# A minibinder against a Morganellaceae fimbrial protein

A tyrosine on a strand of this Morganellaceae fimbrial protein offers a binder both a flat aromatic face and a hydroxyl group. Our 79-residue minibinder starts with its helix against that ring and its second strand paired with another strand of the target.

The target: MIKTRQLLLLLLFLSNWSLAADFNSGRADVRINISATIVAPVCTVLGNNNQSPLFVNFDNIDFSDVESGTAYQDIQLKYNCAGSSVPANKVMSLYLYPTKYGIYTQVGNNVLRTSKEGLGISLTKENTNLDLNKWIPFGSNELEGSFILRASLITPDKSLLTEGSFDSTVAILMSYL

The starting binder: GKLVFDEEVEFDYVVEDDGLSEEEQIDAIIDYLLIYVRILVQNKPTDHHVNINAYFRFEDGKWKLKSAHIKIYEIDPDN

Computed backbone of the complex, before any changes:
């Protein structure tokens, strides 16, 4: 696992850059060299039948179901972390990384964009929003277990909804931080 | 180590938080890049070395990641 201090040391390794000069040279382009070690994953996350990737389908969804918040899927996931004990002074955390269409920030920081304009996917765990592109405390430090990810269809404006198929993709990481 | 990835990758990423300094924006983008690499190698049981040449451009009042040349080396006892 890359720690914040390793990132800072990597920036010092790139010390050929004058920080103030490069950033204060107006509208200049900047190139930064980063060298890091990515430690082998401690934890893996899989579908309940060991799927990776896991595919989730929304079938027979009416626009009224999106409006009422009843168009959702509960996704059972399991995880396993290497080692015989939890690292001291660390907290199990989740990171959700949108891999295709990004974050629908106008609707929420936990909302994936989809292939359809106006249609997003809200991600929650135990009714708590799982904000994308950040580490969120998991709530348990157990070395293995399961949890439910709720994916709910959402729209900021029902007039934007269109018929047809849609897709989106998110990657899930777990780690002790 | 053994080279297992050597690509120029295009990005169009900017940090959404408008309250960050320029330095904080760059640091956040570097963190974003390192997460991208972690995802690329998440199913591998080994450590990896990564070298990234990241290209940033200042646009619309913010730093934006435009591209990165990413080299990933598998750490292997044979190397």
């Amino acid at each position: 696992m890359i720690k914040t201090r390793q990132l800072l040391l990597l920036l010092l390794f790139l010390s050929n850059w004058s920080l103030a000069a490069d950033f204060n040279s107006g509208r200049a382009d900047v190139r930064i060299n980063i060298s890091a070690t990515i430690v082998a994953p401690v934890c893996t996350v899989l579908g309940n039948n060991n799927q990776s990737p896991l595919f989730v389908n929304f079938d027979n969804i009416d626009f009224s179901d999106v409006e009422s918040g009843t168009a959702y899927q509960d996704i059972q996931l399991k995880y396993n972390c290497a080692g015989s004990s939890v690292p001291a002074n660390k907290v199990m955390s989740l990171y959700l990384y949108p891999t295709k269409y990004g974050i629908y920030t106008q609707v929420g920081n936990n909302v994936l964009r989809t292939s359809k304009e106006g249609l997003g996917i809200s991600l929650t765990k135990e009714n708590t929003n799982l904000d994308l592109n950040k580490w969120i405390p998991f709530g348990s430090n157990e070395l293995e277990g399961s949890f439910i990810l709720r994916a709910s269809l959402i729209t900021p404006d029902k007039s934007l909804l269109t018929e047809g198929s849609f897709d989106s993709t998110v990657a899930i990481l777990m780690s002790y931080l | 180590g053994k080279l297992v990835f050597d690509e120029e990758v295009e990005f169009d990423y900017v940090v959404e938080d408008d309250g960050l300094s320029e330095e904080e924006q760059i640091d956040a983008i570097i963190d974003y890049l390192l997460i991208y690499v972690r995802i690329l190698v998440q199913n591998k049981p080994t450590d990896h070395h990564v070298n990234i040449n990241a290209y940033f451009r200042f646009e619309d009042g913010k730093w934006k990641l435009k591209s990165a040349h990413i080299k990933i080396y598998e750490i292997d006892p044979d190397n």

Every structure here comes from a model, and every effect on binding is computed rather than measured. Each trial makes substitutions in the best binder so far, called the reference, and is compared with it.

## p.Val41Leu

How would you rate p.Val41Leu for binding? Beneficial, the prediction says. On the binder's helix, Val41 only grazes target Ile38, whereas leucine settles against it. The extra carbon probably lets it bury more nonpolar surface. This variant becomes the reference.

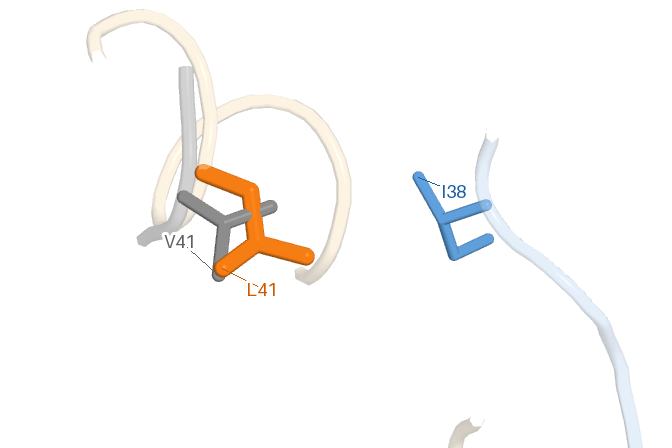
Binder p.Val41Leu beside target Ile38, with the old side chain gray, the new one orange and the target's residues blue. In every panel, a dashed line is a polar contact in that particular model; only those that persist from model to model count as bonds in the text.

## p.Ile39Phe

In what direction, if any, would p.Ile39Phe move binding? Downward, as modelled. Helix residue Ile39 rests on target Tyr97, Ala171 and Leu173. Phenylalanine trades Leu173 for Thr99, suggesting that a rigid ring fits this patch less well than a branched chain. We keep isoleucine.

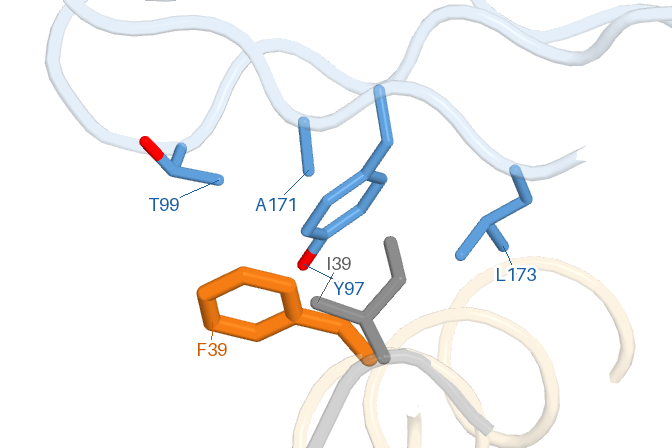
Binder p.Ile39Phe with target Tyr97, Thr99, Ala171 and Leu173.

## p.Asp47Val + p.Ala54Val

Does p.Asp47Val + p.Ala54Val gain or lose affinity? It loses a great deal of predicted affinity. In the binder's loop, Asp47 leans on target Val39 and hydrogen-bonds to the backbone of Ala40. Valine's side chain cannot make that bond and hardly reaches the target.

On the binder's strand, Val54 adds packing against target Ile32 and Ile34, but binder Ile52 loses its own against Ile34. Either substitution could be responsible, and neither is kept.

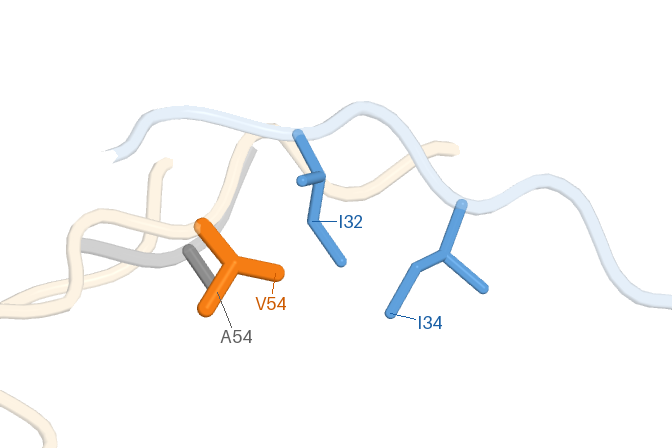
Binder p.Ala54Val with target Ile32 and Ile34.

## p.Leu34Gln

Would p.Leu34Gln be a gain or a loss? A predicted loss. Helix residue Leu34 brushes target Ile34 and Ala36, while glutamine finds no lasting partner. Binder Val50 also loses touch with target Ile38. A polar amide seems ill suited to these oily surroundings, and leucine stays.

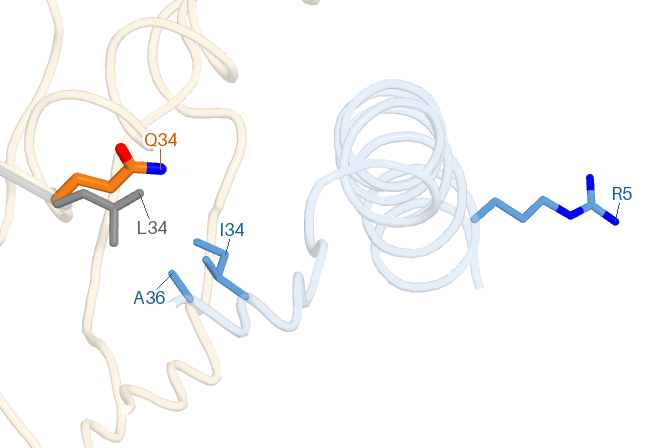
Binder p.Leu34Gln with target Ile34 and Ala36.

## p.Ile39Val + p.Phe56Ser

The p.Ile39Val + p.Phe56Ser variant and the reference bind about equally: true or false? False; the variant is predicted to bind better. Binder Val39 keeps isoleucine's partners with a smaller side chain. On the binder's strand, Ser56 retains the backbone bond to target Val30 but gives up the ring's contact with target Ile32.

Meanwhile binder Ile26 and Leu33 come to rest on target Ile32 and Ile34 respectively, and binder Arg57 loses its salt bridge to target Asp29. Less bulk may let the helix settle closer, though we cannot credit either substitution alone. Both enter the reference.

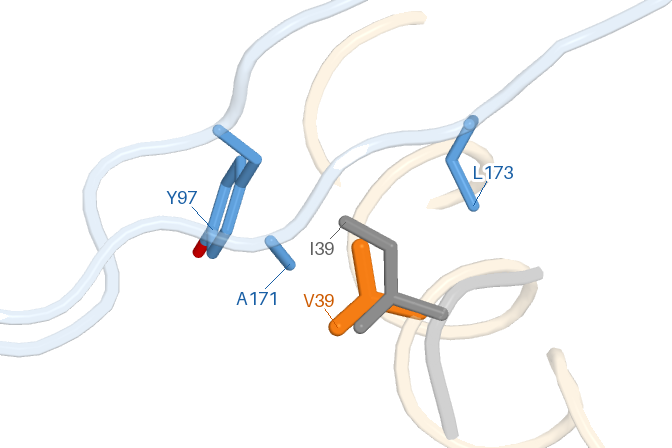
Binder p.Ile39Val with target Tyr97, Ala171 and Leu173.

## p.Leu34Phe

How does p.Leu34Phe rate as a modification? Neutral, by the computation. The ring turns leucine's glancing contacts with target Ile34, Ala36 and Ile38 into close packing, but binder Leu33 comes away from target Ile34. The effects may cancel. The reference is unchanged.

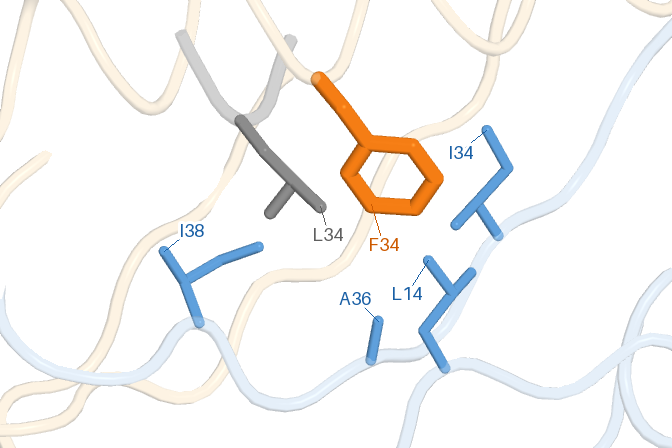
Binder p.Leu34Phe with target Ile34, Ala36 and Ile38.

## p.Leu41Tyr + p.Lys44Glu

Which way, if any, would p.Leu41Tyr + p.Lys44Glu move binding? Downward, in the prediction. Binder Tyr41 abandons leucine's hold on target Ile38 and merely skims Pro41. Binder loop position 44 reverses its charge yet stays at the fringe of target Ala40 and Pro41. Lost packing is a plausible cause, although the charge may matter too. We discard both.

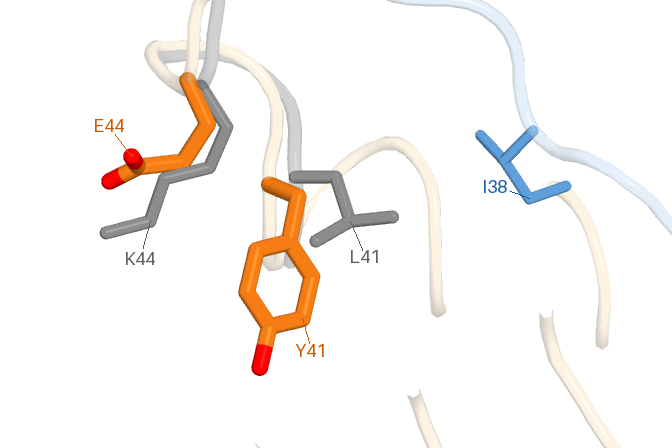
Binder p.Leu41Tyr + p.Lys44Glu with target Ile38.

## p.Ile35Asn + p.Tyr36Glu

Is p.Ile35Asn + p.Tyr36Glu a gain or a loss? A loss in modelled binding. Helix residue Ile35 nestles among target Tyr95, Tyr97, Trp135 and Leu173. Asparagine keeps only Tyr97 and adds a hydrogen bond to target Asn133, while binder Glu36 loses its predecessor's contact with Tyr97.

The binder shifts position, and its Asp17 forms a salt bridge with target Arg113. The new polar contacts apparently cannot repay the lost nonpolar burial. Neither substitution goes forward.

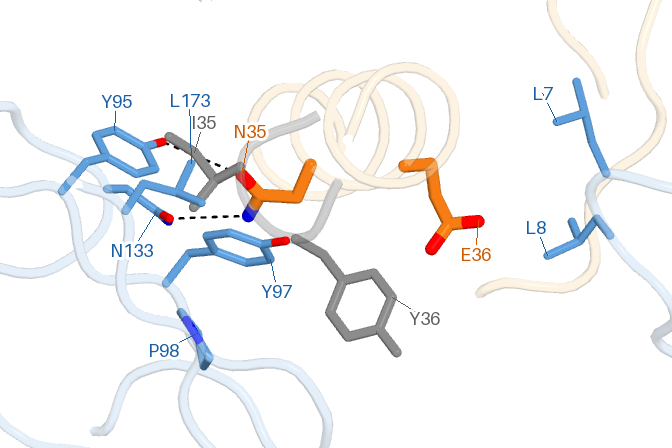
Binder p.Ile35Asn + p.Tyr36Glu with target Tyr95, Tyr97, Asn133 and Leu173.

## p.Tyr32Ile + p.Gln42Arg

True or false: p.Tyr32Ile + p.Gln42Arg leaves binding about the same? False; computed binding improves. At helix position 32, isoleucine still lies against target Tyr97, though without tyrosine's hydrogen bond or its contact with target Asn133. In the binder's loop, Arg42 presses on target Leu173, which glutamine only brushes, perhaps using its long carbon stem. Binder Arg57 also regains its salt bridge to target Asp29. The contributions cannot be separated, and both substitutions join the reference.

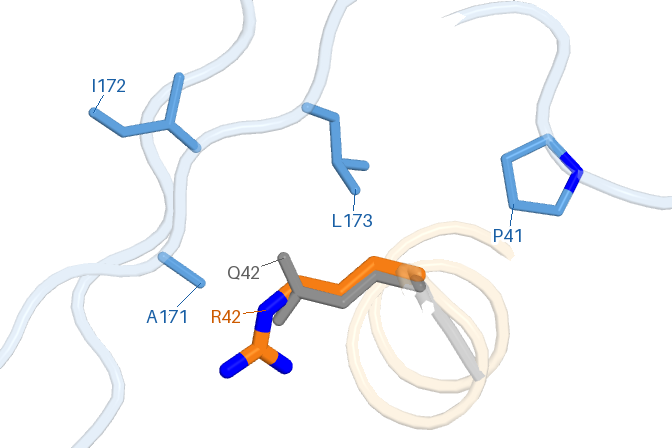
Binder p.Gln42Arg with target Pro41, Ala171, Ile172 and Leu173.

## p.Ile30Thr

What rating would you give p.Ile30Thr? Harmful to predicted binding. Helix residue Ile30 spans target Ile32 and Ile34, but threonine reaches only Ile34. Smaller and more polar, it probably covers this hydrophobic stretch less well. Isoleucine remains.

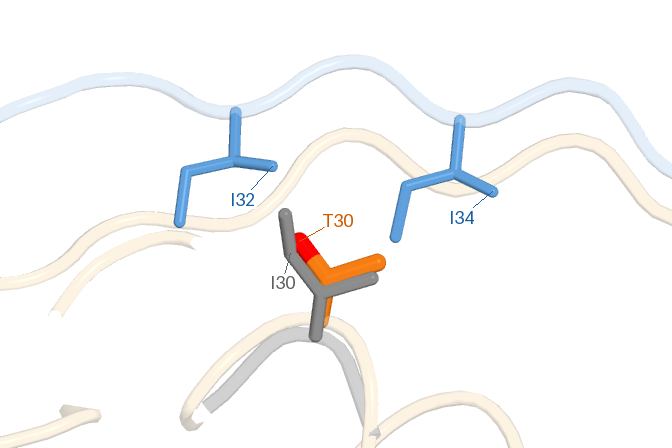
Binder p.Ile30Thr with target Ile32 and Ile34.

## p.Asp47Leu + p.Tyr55Phe

Where, if anywhere, would p.Asp47Leu + p.Tyr55Phe take binding? Steeply downward, as modelled. Both new side chains preserve the packing, but binder Leu47 loses the hydrogen bond to the target's Ala40 backbone, and strand residue Phe55 lacks the hydroxyl that bonds to target Asp29. Again a large drop accompanies the removal of Asp47, which implicates it without isolating it. The reference stands.

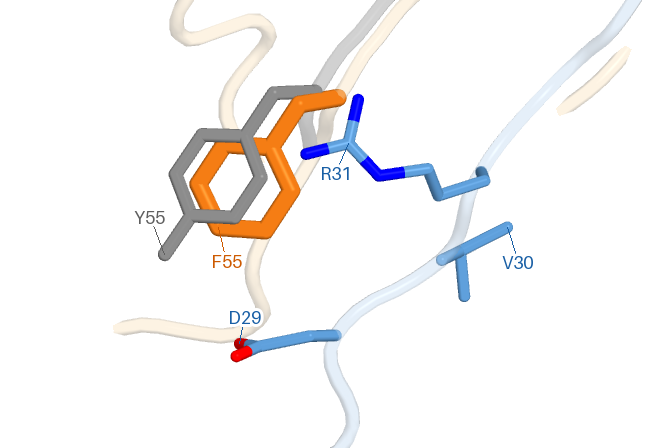
Binder p.Tyr55Phe with target Asp29, Val30 and Arg31.

## p.Ile52Val + p.Tyr55His

Does p.Ile52Val + p.Tyr55His gain or lose affinity? Neither; expected affinity is about unchanged. On the binder's strand, Val52 keeps both the backbone bond and the packing with target Ile34. Binder His55 loses target Arg31 but still hydrogen-bonds to Asp29, so the essential chemistry seems preserved. We do not adopt the pair.

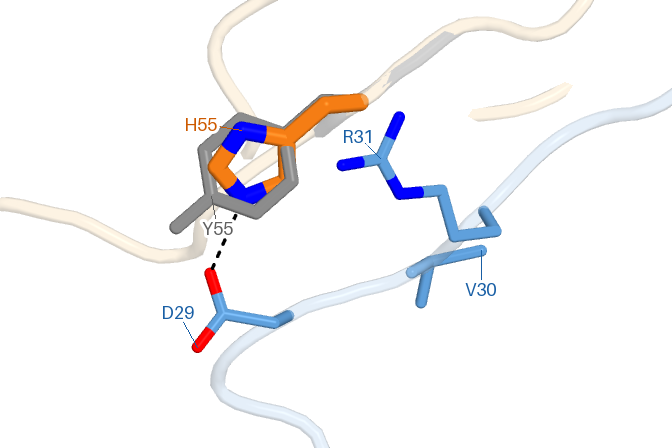
Binder p.Tyr55His with target Asp29, Val30 and Arg31.

## p.Val50Trp

Would p.Val50Trp bring a gain or a loss? A large predicted loss. On the binder's strand, Val50 fits against target Ala36 and Ile38. Tryptophan keeps these and adds Ile34, yet binder Ile32, Leu33 and Arg38 lose their packing against target Tyr97, Ile34 and Trp135 respectively. The bulky ring may be wedging part of the helix away. We keep valine.

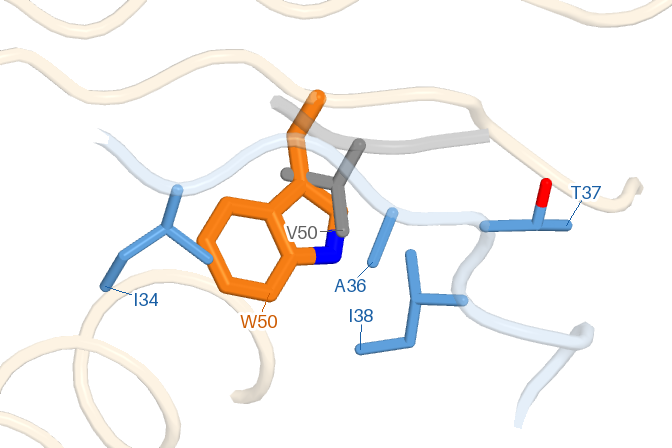
Binder p.Val50Trp with target Ile34, Ala36, Thr37 and Ile38.

## p.Ile26Tyr

The p.Ile26Tyr variant binds about as well as the reference: true or false? False; it is predicted to bind worse. Either side chain reaches from the helix to target Ile32, so the contacts do not explain the drop. Isoleucine stays.

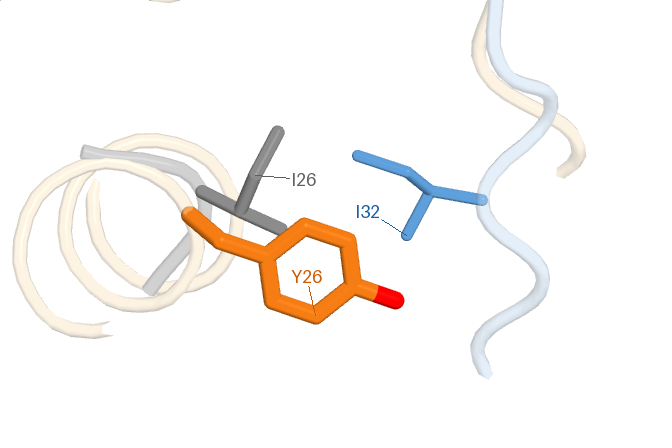
Binder p.Ile26Tyr with target Ile32.

## p.His48Arg + p.Ile52Glu

How should we rate p.His48Arg + p.Ile52Glu? Harmful, according to the prediction. These binder strand positions keep their backbone bonds to target Ile38 and Ile34, but Glu52 now lays a charged side chain against nonpolar Ile34. The helix also loses contacts with target Ile34, Tyr97 and Ala171. Burying a carboxylate is a likely cost, though the arginine may contribute. Neither is retained.

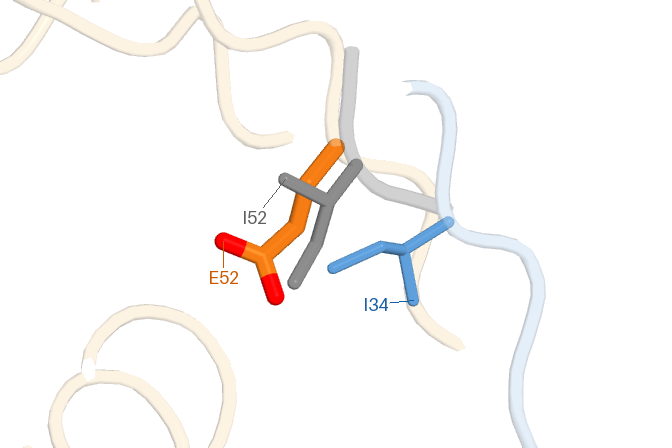
Binder p.Ile52Glu with target Ile34.

## The resulting design

The best design comes from the ninth trial and carries p.Tyr32Ile + p.Ile39Val + p.Val41Leu + p.Gln42Arg + p.Phe56Ser. It is predicted to bind far better than the start, with a confidently modelled interface.

Its sequence: GKLVFDEEVEFDYVVEDDGLSEEEQIDAIIDILLIYVRVLLRNKPTDHHVNINAYSRFEDGKWKLKSAHIKIYEIDPDN

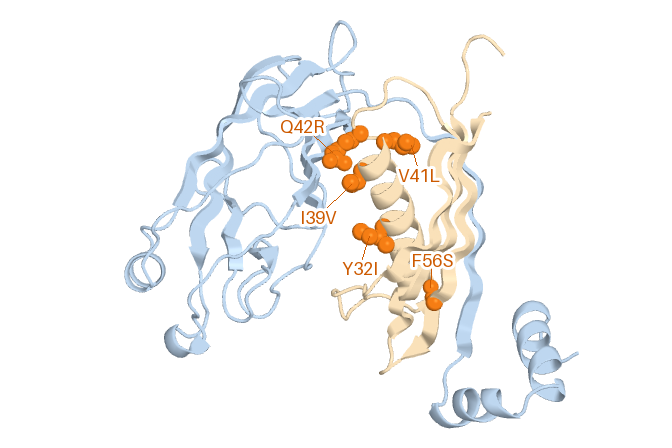
The whole final complex, with the target pale blue, the binder pale orange and side chains that differ from the start as orange spheres.

So what does this target want? The predictions favor a binder strand, positions 48 to 58, whose backbone pairs with target Ala28 through Ile38, with compact nonpolar side chains at binder positions 50 and 52. They also favor keeping the hydrogen bonds from binder Asp47 and from tyrosine or histidine at 55, though that evidence comes from paired substitutions.

Along the binder's helix, they favor isoleucines at 26 and 30, leucine or phenylalanine at 34, and leucine at 41 to cover the target strand's hydrophobic face. Branched nonpolar residues at 35 and 39 suit the patch around target Tyr97 and Leu173, flanked by binder Ile32, Tyr36 and Arg42. They disfavor polar replacements at binder positions 30 and 34, probably also at 35 and 52, and large rings at 26, 39, probably 41, and above all 50.